Scientist: The target is a Marinomonas tautomerase cis-CaaD-like domain-containing protein: MSLLAHETKHWPLMLAIAKGKPTMEQHVESLTHWDNWFADEKPIHVIRFFDDADSLHPPSGAGKVTKTWMSEGANNKFRTFIKHMMIVVPEDQYERMKNMSVTKVFGIPGGIFPSTDDAFEWLAQQPDTDAFDHDDAWRNGIQETIRAHLAEEQPK

The starting nanobody, numbered sequentially along its chain, is: QVQLVESGGGLVQPGGSLRLSCAASGFTFSSYYMTWVRQAPGKGPEWIAVIEPGGYAERTDSTKGRFTISRDNAKNTLYLQMTSLKPEDTALYYCAKNEIIGGLEFTEYRGPGTQVTVSS

A model of the two together, with the target as the first chain:
């Protein structure tokens, strides 16, 4: 069983948390979560956390659904409302991915990181982050939220 | 070193067909999403089609089913079969090694492209 969770309790920092290859149903539902995130029309920051290599890959056939969703408005909303996008990948995937550009793809500041700690360090150096404490308590709270989602049992 | 080399372009009359090839080296070709993209003069890049490692393919609606992407993993080669070509298909066509991160596409490397010109 795969995980694709969406968490808003640290608003304006939004979390997308993935483990294992998502089903088509999970993928389609995730687009609704993104739409809800944009619905308030307020600035947000996003961590997309990928726990394993399988979680990086969408279900077969998801590409057309996602491109349609992007072309029908989501692409513009990404650029308008997301101030930073941090993509956290498994350490064994980082070397092959580290030179990919979030800015080139989405038109927003961001990066690919091998850990949440590296993402937090990067975020602390960026403008428009006054909403966040950036201290250990804040970072630990977010990391615990991620761990709690990942601890949910994932039957095969 | 990643290398992608396109071929098969050229001058063709409206209604004609072409098969583009993209020879890949320097990575495990069979493990990656591969994409065809075109760029007409004075325009931005336009995504044409993507093919998954397992062979499932998707394509843009703008070509109305006239273009088909395929791969031969044994030959490390990506293909674009183009039929019923129109003057508006005139562009530089290139292949790309893509990473898809949670359903959102990242292009890691692109080839230099092959020119397709559709003219009477």
């Amino acid at each position: 069983m795969s995980l694709l969770a969406h968490e808003t309790k640290h608003w304006p920092l939004m979390l997308a948390i993935a483990k294992g290859k998502p089903t088509m149903e999970q993928h389609v539902e995730s687009l609704t979560h993104w739409d809800n995130w944009f619905a308030d029309e307020k600035p947000i920051h996003v961590i997309r956390f990928f726990d394993d290599a399988d979680s990086l890959h969408p279900p077969s056939g998801a590409g057309k659904v996602t491109k349609t969703w992007m072309s029908e408005g989501a692409n513009n909303k990404f650029r308008t409302f997301i101030k930073h996008m941090m993509i956290v990948v498994p350490e064994d995937q980082y070397e092959r991915m580290k030179n990919m550009s979030v800015t080139k793809v989405f038109g927003i500041p961001g990066g690919i990181f091998p850990s949440t700690d590296d993402a937090f360090e990067w975020l602390a150096q960026q403008p428009d982050t006054d909403a966040f404490d950036h201290d250990d308590a804040w970072r630990n709270g977010i990391q615990e939220t991620i761990r709690a989602h990942l601890a949910e049992e994932q039957p095969k | 070193q990643v290398q992608l080399v396109e071929s098969g372009g050229g001058l063709v009359q409206p209604g004609g067909s072409l098969r583009l090839s993209c020879a890949a080296s320097g990575f495990t070709f069979s493990s990656y999403y591969m994409t065809w993209v075109r760029q007409a003069p004075g325009k931005g890049p336009e995504w044409i089609a993507v093919i998954e490692p397992g062979g499932y393919a998707e394509r843009t609606d703008s070509t109305k089913g006239r273009f088909t992407i395929s791969r031969d993993n044994a030959k490390n080669t990506l293909y674009l079969q183009m039929t019923s070509l129109k003057p508006e298909d005139t562009a530089l066509y290139y292949c790309a090694k893509n990473e898809i991160i949670g359903g959102l596409e990242f292009t890691e490397y692109r080839g230099p492209g092959t020119q397709v010109t559709v003219s009477s």

Colleague: All the structures and binding changes here are computed predictions for each variant, not measurements.

Scientist: Is Ile101Phe, in the binder's CDR3 loop, better, worse or the same for binding?

Colleague: The start, our reference, has no reliable placement on the target, so Ile101's contacts are unknown. The mutant is predicted to be worse. Its placement is also uncertain, leaving the aromatic ring's cost unexplained.

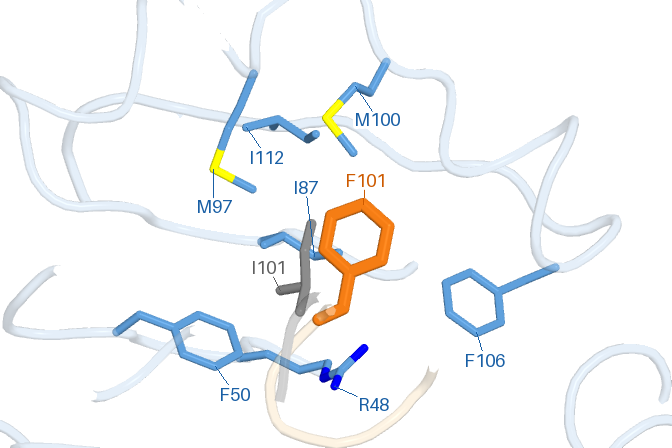
Ile101Phe is shown with the old side chain gray, the new one orange and target residues, including Arg48, Phe50 and Ile87, blue. These views use one predicted model apiece and draw its polar contacts as dashes; only those that persist from model to model count as bonds in the text.

Scientist: What happens to affinity with Ile101Leu instead?

Colleague: Predicted affinity holds about steady. Leucine has the same size with different branching, and the binding geometry stays unresolved. We keep isoleucine.

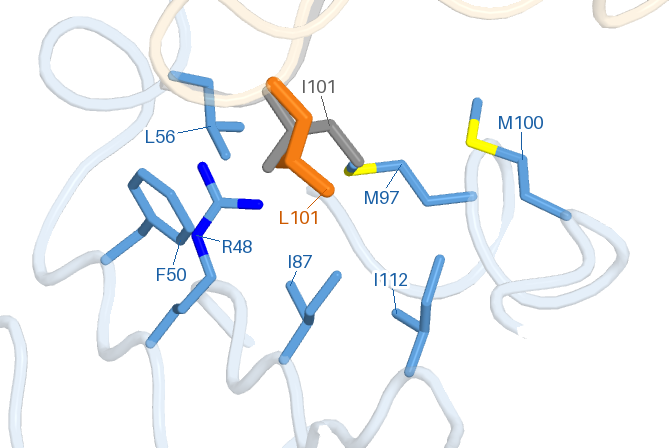
Ile101Leu is shown with target Phe50, Leu56 and Ile87.

Scientist: Does Glu99Asp, also in CDR3, make a weaker or stronger partner?

Colleague: Apparently neither, in the prediction. The side chain shortens and keeps its charge, but neither version has contacts I can trust. Glu99 stays.

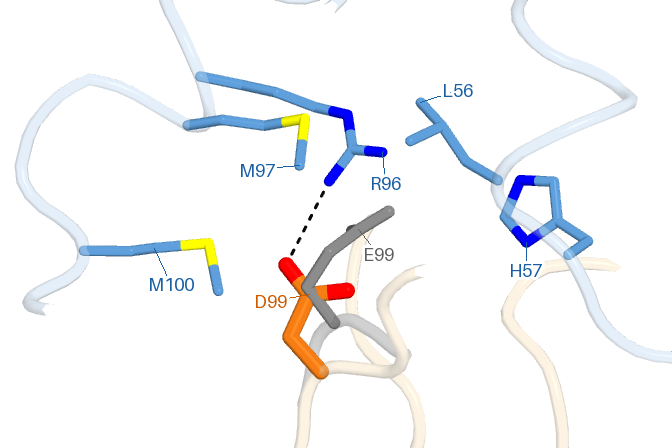
Glu99Asp is shown with target Arg96, Met97 and Met100.

Scientist: How's binding affected by Ile101Trp?

Colleague: Negatively, as modelled. Both aromatics do worse here while leucine is tolerated, which may reflect a size limit, though there is no dependable structure to confirm it.

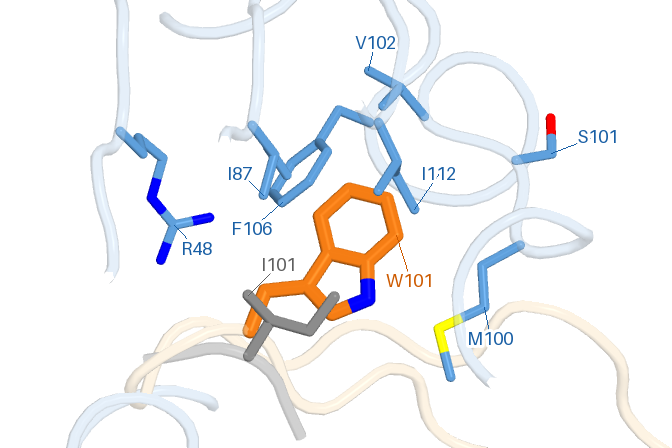
Ile101Trp is shown with target Ile87, Met100 and Phe106.

Scientist: Is Phe106Gly, in the binder's CDR3, better, worse or the same as the reference?

Colleague: The phenylalanine's contacts are unknown. The mutant is predicted to be better and becomes the reference. The nanobody now takes a definite position, with Gly106 just grazing target Val105. Since glycine offers so little contact, I infer that removing the ring relieves crowding or lets the loop bend more favorably.

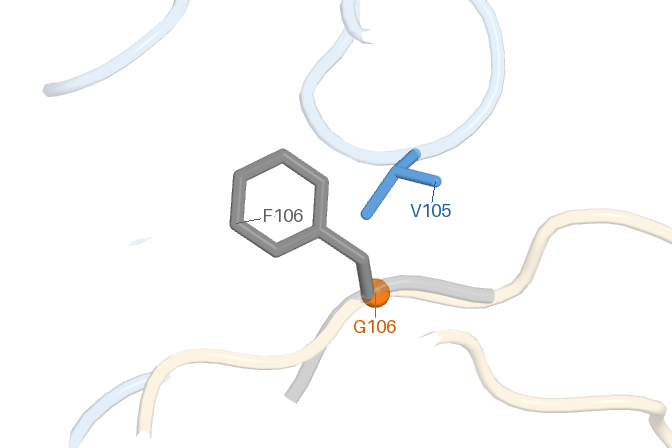
Phe106Gly is shown by target Val105, with the old binder laid onto the new pose.

Scientist: What happens to affinity when Glu58Asp goes into CDR2?

Colleague: Glu58 rests against target Gly61 and Lys64. Predicted affinity rises, and we carry the mutation forward. Asp58 still touches Lys64 and now forms a salt bridge with it, perhaps because the shorter chain positions the charge better. Hydrogen bonds also appear from the binder's Arg59 backbone to target Lys64, and from binder Asn98 to target Lys67.

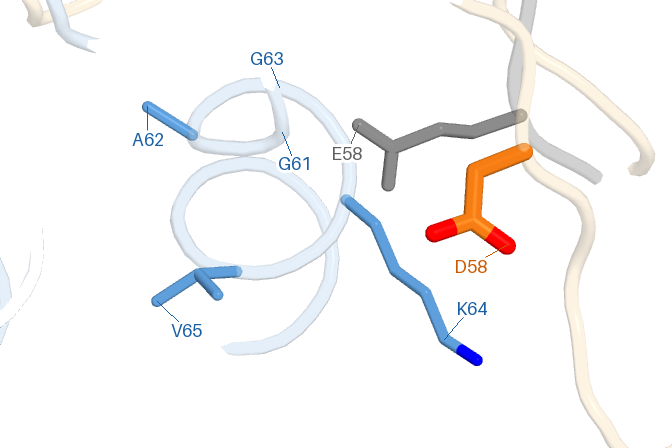
Glu58Asp is shown with target Gly61 and Lys64.

Scientist: Is the Tyr33Ser mutant, in CDR1, a weaker or stronger partner?

Colleague: Tyr33 only brushes target Pro58 and Gly63. The mutant appears weaker in the prediction. Ser33 makes no consistent contact, binder Thr35 and Asn98 lose their hydrogen bonds to target Lys67, and binder Ile101 leaves target Val105. The ring may brace the neighboring loops despite touching little itself.

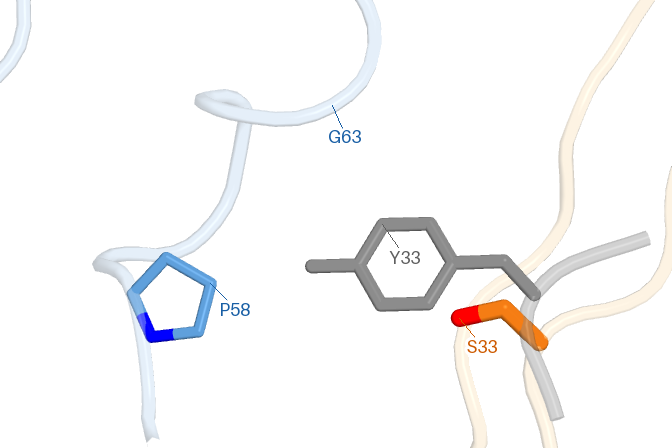
Tyr33Ser is shown with target Pro58 and Gly63.

Scientist: How's binding affected by Thr35Asp, also in CDR1?

Colleague: Thr35 lies against target Lys67 and hydrogen-bonds to it. The predicted effect is negative. Asp35 makes a salt bridge to that lysine, but the close packing against it is lost, both here and at binder Val50. The charge pair probably doesn't repay the poorer fit and the cost of stripping water from a carboxylate.

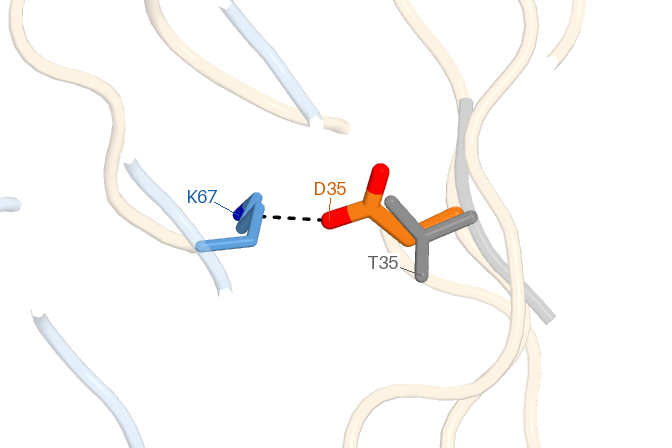
Thr35Asp is shown with target Lys67.

Scientist: Is Asp58Thr/Ile100Pro, spanning CDR2 and CDR3, better, worse or the same?

Colleague: Asp58 has its salt bridge to target Lys64, and Ile100 leans on target Pro58. The pair is predicted to be worse. Both replacements touch the same partners, but the bridge goes, along with hydrogen bonds from binder Thr35, Arg59 and Asn98 to the two lysines. CDR3 gains contacts with target Arg96, Phe50 and Leu56, which seemingly don't compensate. I can't separate the two mutations' effects.

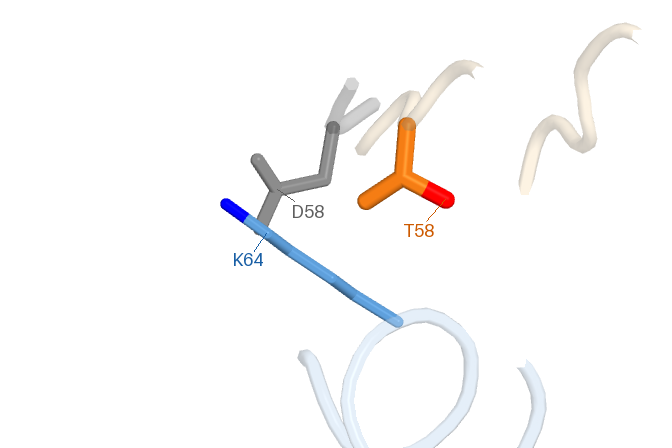
Asp58Thr is shown with target Lys64.

Scientist: What happens to affinity with Leu104Asp in CDR3?

Colleague: Leu104 nestles among target Trp34, Arg48, Phe78 and Phe106. Predicted affinity falls sharply, and the nanobody can no longer be placed reliably. Despite the arginine, this pocket is mostly aromatic, so burying a charge in place of leucine is probably very costly.

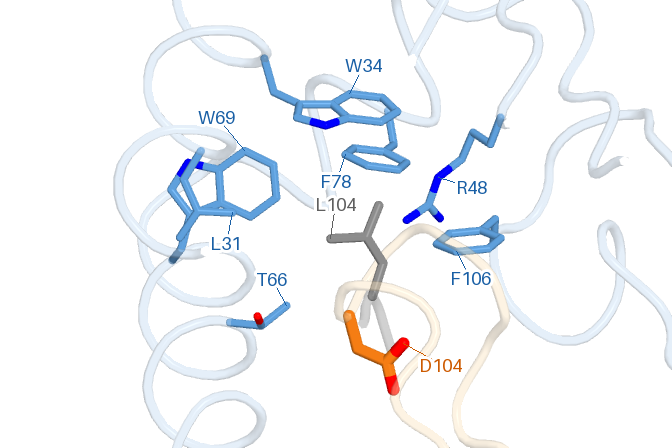
Leu104Asp is shown with target Trp34, Arg48, Phe78 and Phe106.

Scientist: Does Arg59Asp/Glu105Leu make a weaker or stronger partner?

Colleague: In CDR2, Arg59 bonds to target Lys64 through its backbone; in CDR3, Glu105 lies against target Lys67 and forms a salt bridge. The mutant appears stronger in the prediction and becomes the reference. Asp59 keeps the backbone bond, while Leu105 settles against target Gly63, Thr66 and Lys67. Binder Val50 shifts from Lys67 to Lys64, and binder Thr35 loses hold of Lys67. Nonpolar cover on the helix could help, as could negative charge near Lys64, but neither mutation is tested alone.

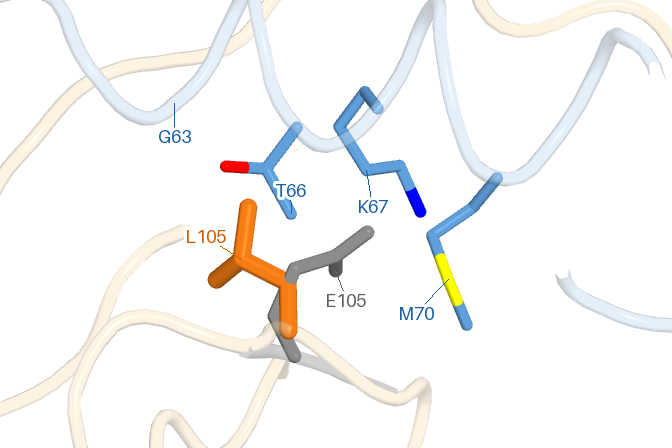
Glu105Leu is shown with target Gly63, Thr66, Lys67 and Met70.

Scientist: Is Tyr33Asp better, worse or the same as that reference?

Colleague: Tyr33 now sits against target Gly63. The mutant is predicted to be far worse, with no trustworthy binding geometry. Glycine leaves a helix's backbone exposed, and a flat ring can cover that surface. Serine and aspartate both lack the ring, and aspartate's charge may add a penalty.

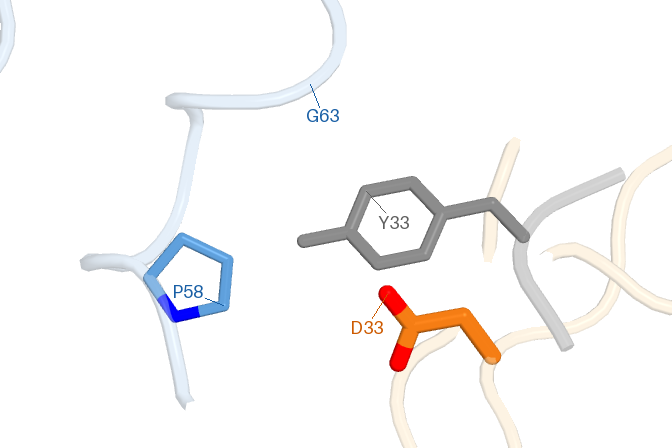
Tyr33Asp is shown with target Pro58 and Gly63.

Scientist: What happens to affinity when Asn98Asp goes into CDR3?

Colleague: Asn98 makes only glancing contact with target Lys67 in this reference. Predicted affinity rises, so the mutation stays. Asp98 forms a salt bridge to Lys67, and binder Thr35 regains its hydrogen bond and packing there, though binder Val50 leaves target Lys64. Aspartate adds charge with almost no change of shape, which probably lets it pair with the lysine without the disruption seen at position 35.

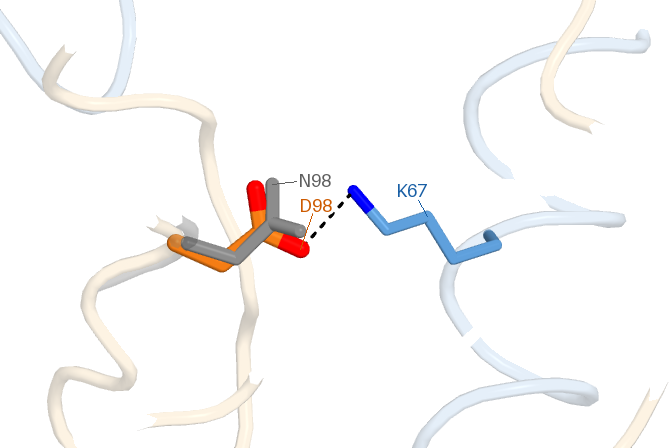
Asn98Asp is shown with target Lys67.

Scientist: Is Tyr33Asp/Glu99Val a weaker or stronger partner?

Colleague: Tyr33 covers target Gly63, and Glu99 lies along target Met100 and Val105. It appears much weaker in the prediction, and its placement becomes uncertain. Tyr33Asp alone does similar damage to the previous reference and could account for this, so we learn little about valine.

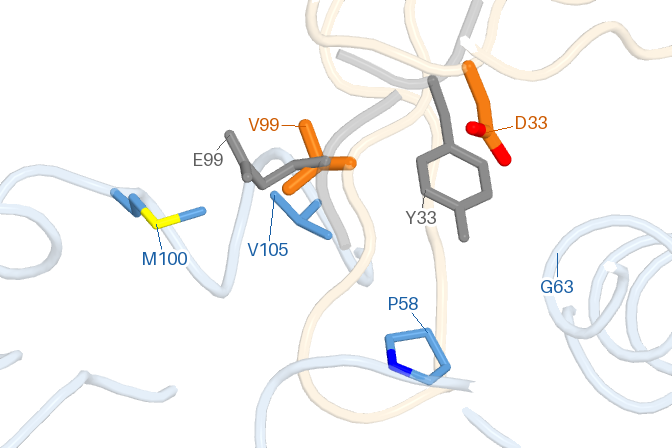
Tyr33Asp/Glu99Val is shown with target Pro58, Gly63, Met100 and Val105.

Scientist: How's binding affected by Asp98Tyr?

Colleague: Asp98 holds the salt bridge to target Lys67. Predicted binding suffers badly. Tyr98 offers a hydrogen bond instead, binder Thr35 loses Lys67, and the binder's framework Trp47 loses target Lys64. New polar contacts form with target Ser60 and Arg96, but the missing charge and added bulk likely outweigh them.

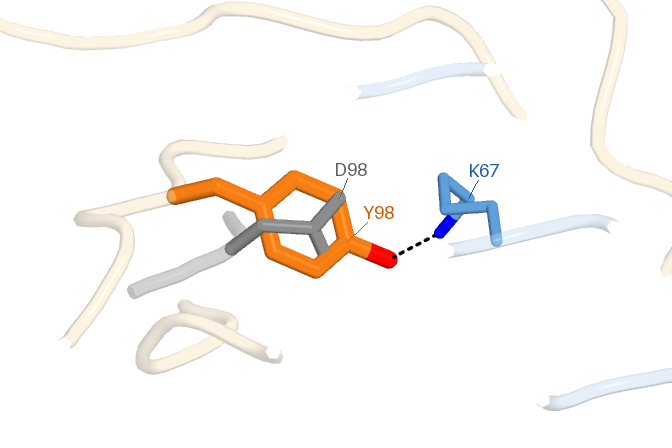
Asp98Tyr is shown with target Lys67.

Scientist: Is Ile101Val better, worse or the same as the reference?

Colleague: Ile101 fits against target Ile87, Met100, Val105 and Phe106, and its backbone hydrogen-bonds to target Arg48. The prediction is about the same, so isoleucine stays. Valine keeps that bond and trades target Val105 and Phe106 for Phe50 and Met97. Binder Gly102 switches its backbone bond from target Arg48 to Leu56. This hydrophobic patch seems to accept either arrangement.

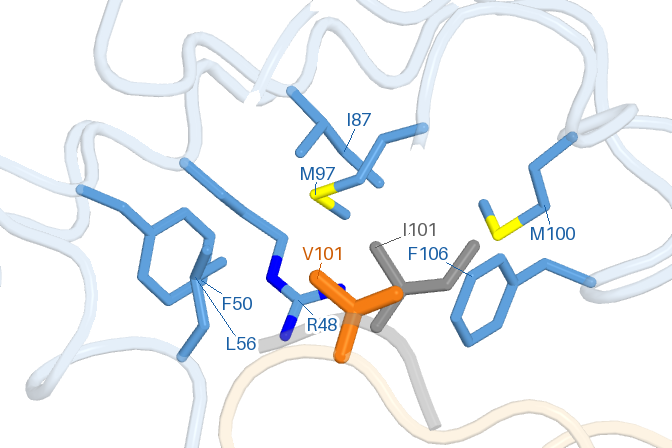
Ile101Val is shown with target Arg48, Phe50, Ile87, Met97 and Met100.

Scientist: What happens to affinity with Tyr33Asp/Ile101Val?

Colleague: Tyr33 meets target Gly63, and Ile101 occupies that hydrophobic patch. Predicted affinity falls steeply, and no reliable arrangement remains. Since Ile101Val alone changes little, Tyr33Asp is the likely cause.

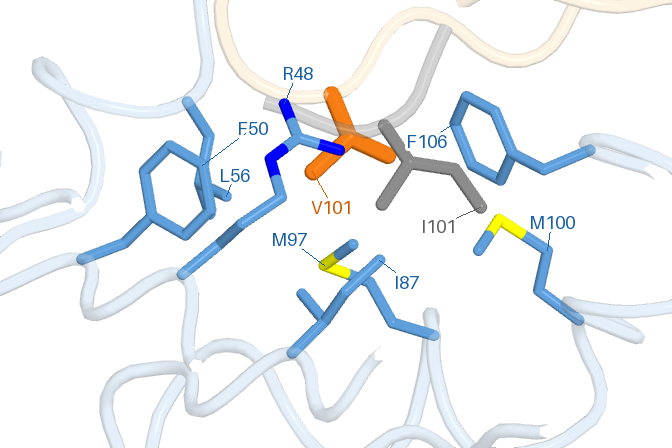
Ile101Val, from the double mutant, is shown with target Phe50, Ile87 and Met100.

Scientist: Which design comes out best overall?

Colleague: The one carrying Glu58Asp/Arg59Asp/Asn98Asp/Glu105Leu/Phe106Gly. It is predicted to bind far better than the start, with a confidently modelled interface. Its sequence is: QVQLVESGGGLVQPGGSLRLSCAASGFTFSSYYMTWVRQAPGKGPEWIAVIEPGGYADDTDSTKGRFTISRDNAKNTLYLQMTSLKPEDTALYYCAKDEIIGGLLGTEYRGPGTQVTVSS

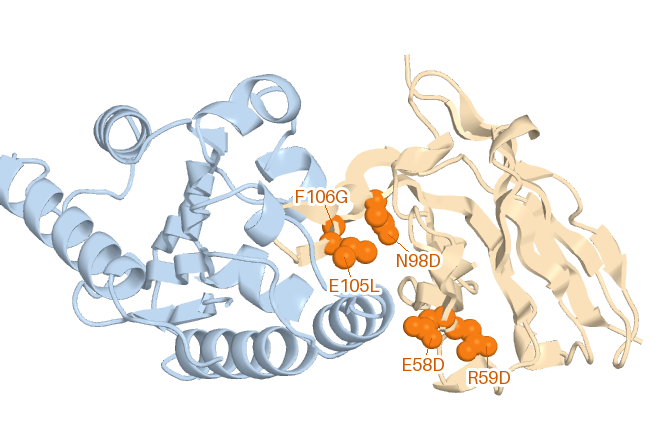
The whole complex is shown with the target pale blue, the binder pale orange and the side chains that differ from the start as orange spheres.

Scientist: So what does this target want from a binder?

Colleague: The predictions favor well-placed acids around target Lys64 and Lys67. Binder Asp98 forms a salt bridge to Lys67, supported by a neutral hydrogen-bonding partner in Thr35. Around Lys64, binder Asp58 provides close contact and Asp59 a backbone bond, while framework Asp61 supplies the salt bridge in the best design. Binder Trp47 lies against both lysines.

They also favor aliphatic side chains in CDR3: Leu104 in the aromatic pocket, and isoleucine or valine at 101 against target Ile87 and Met100. Leu105 suits the helix surface, though its evidence is shared with Asp59. The binder does best with tyrosine at 33 and glycine at 106, so even residues with little direct contact matter.

Scientist: And what should a binder avoid?

Colleague: The predictions argue against aspartate at 104, small polar replacements at 33, and bulky rings at 98 and 106, as well as at 101, where the structural evidence is thinner. They also warn against judging a mutation by one salt bridge: Thr35Asp gains one and fares worse, while Arg59Asp/Glu105Leu gives one up and fares better. Charge is favored where it fits the surrounding packing.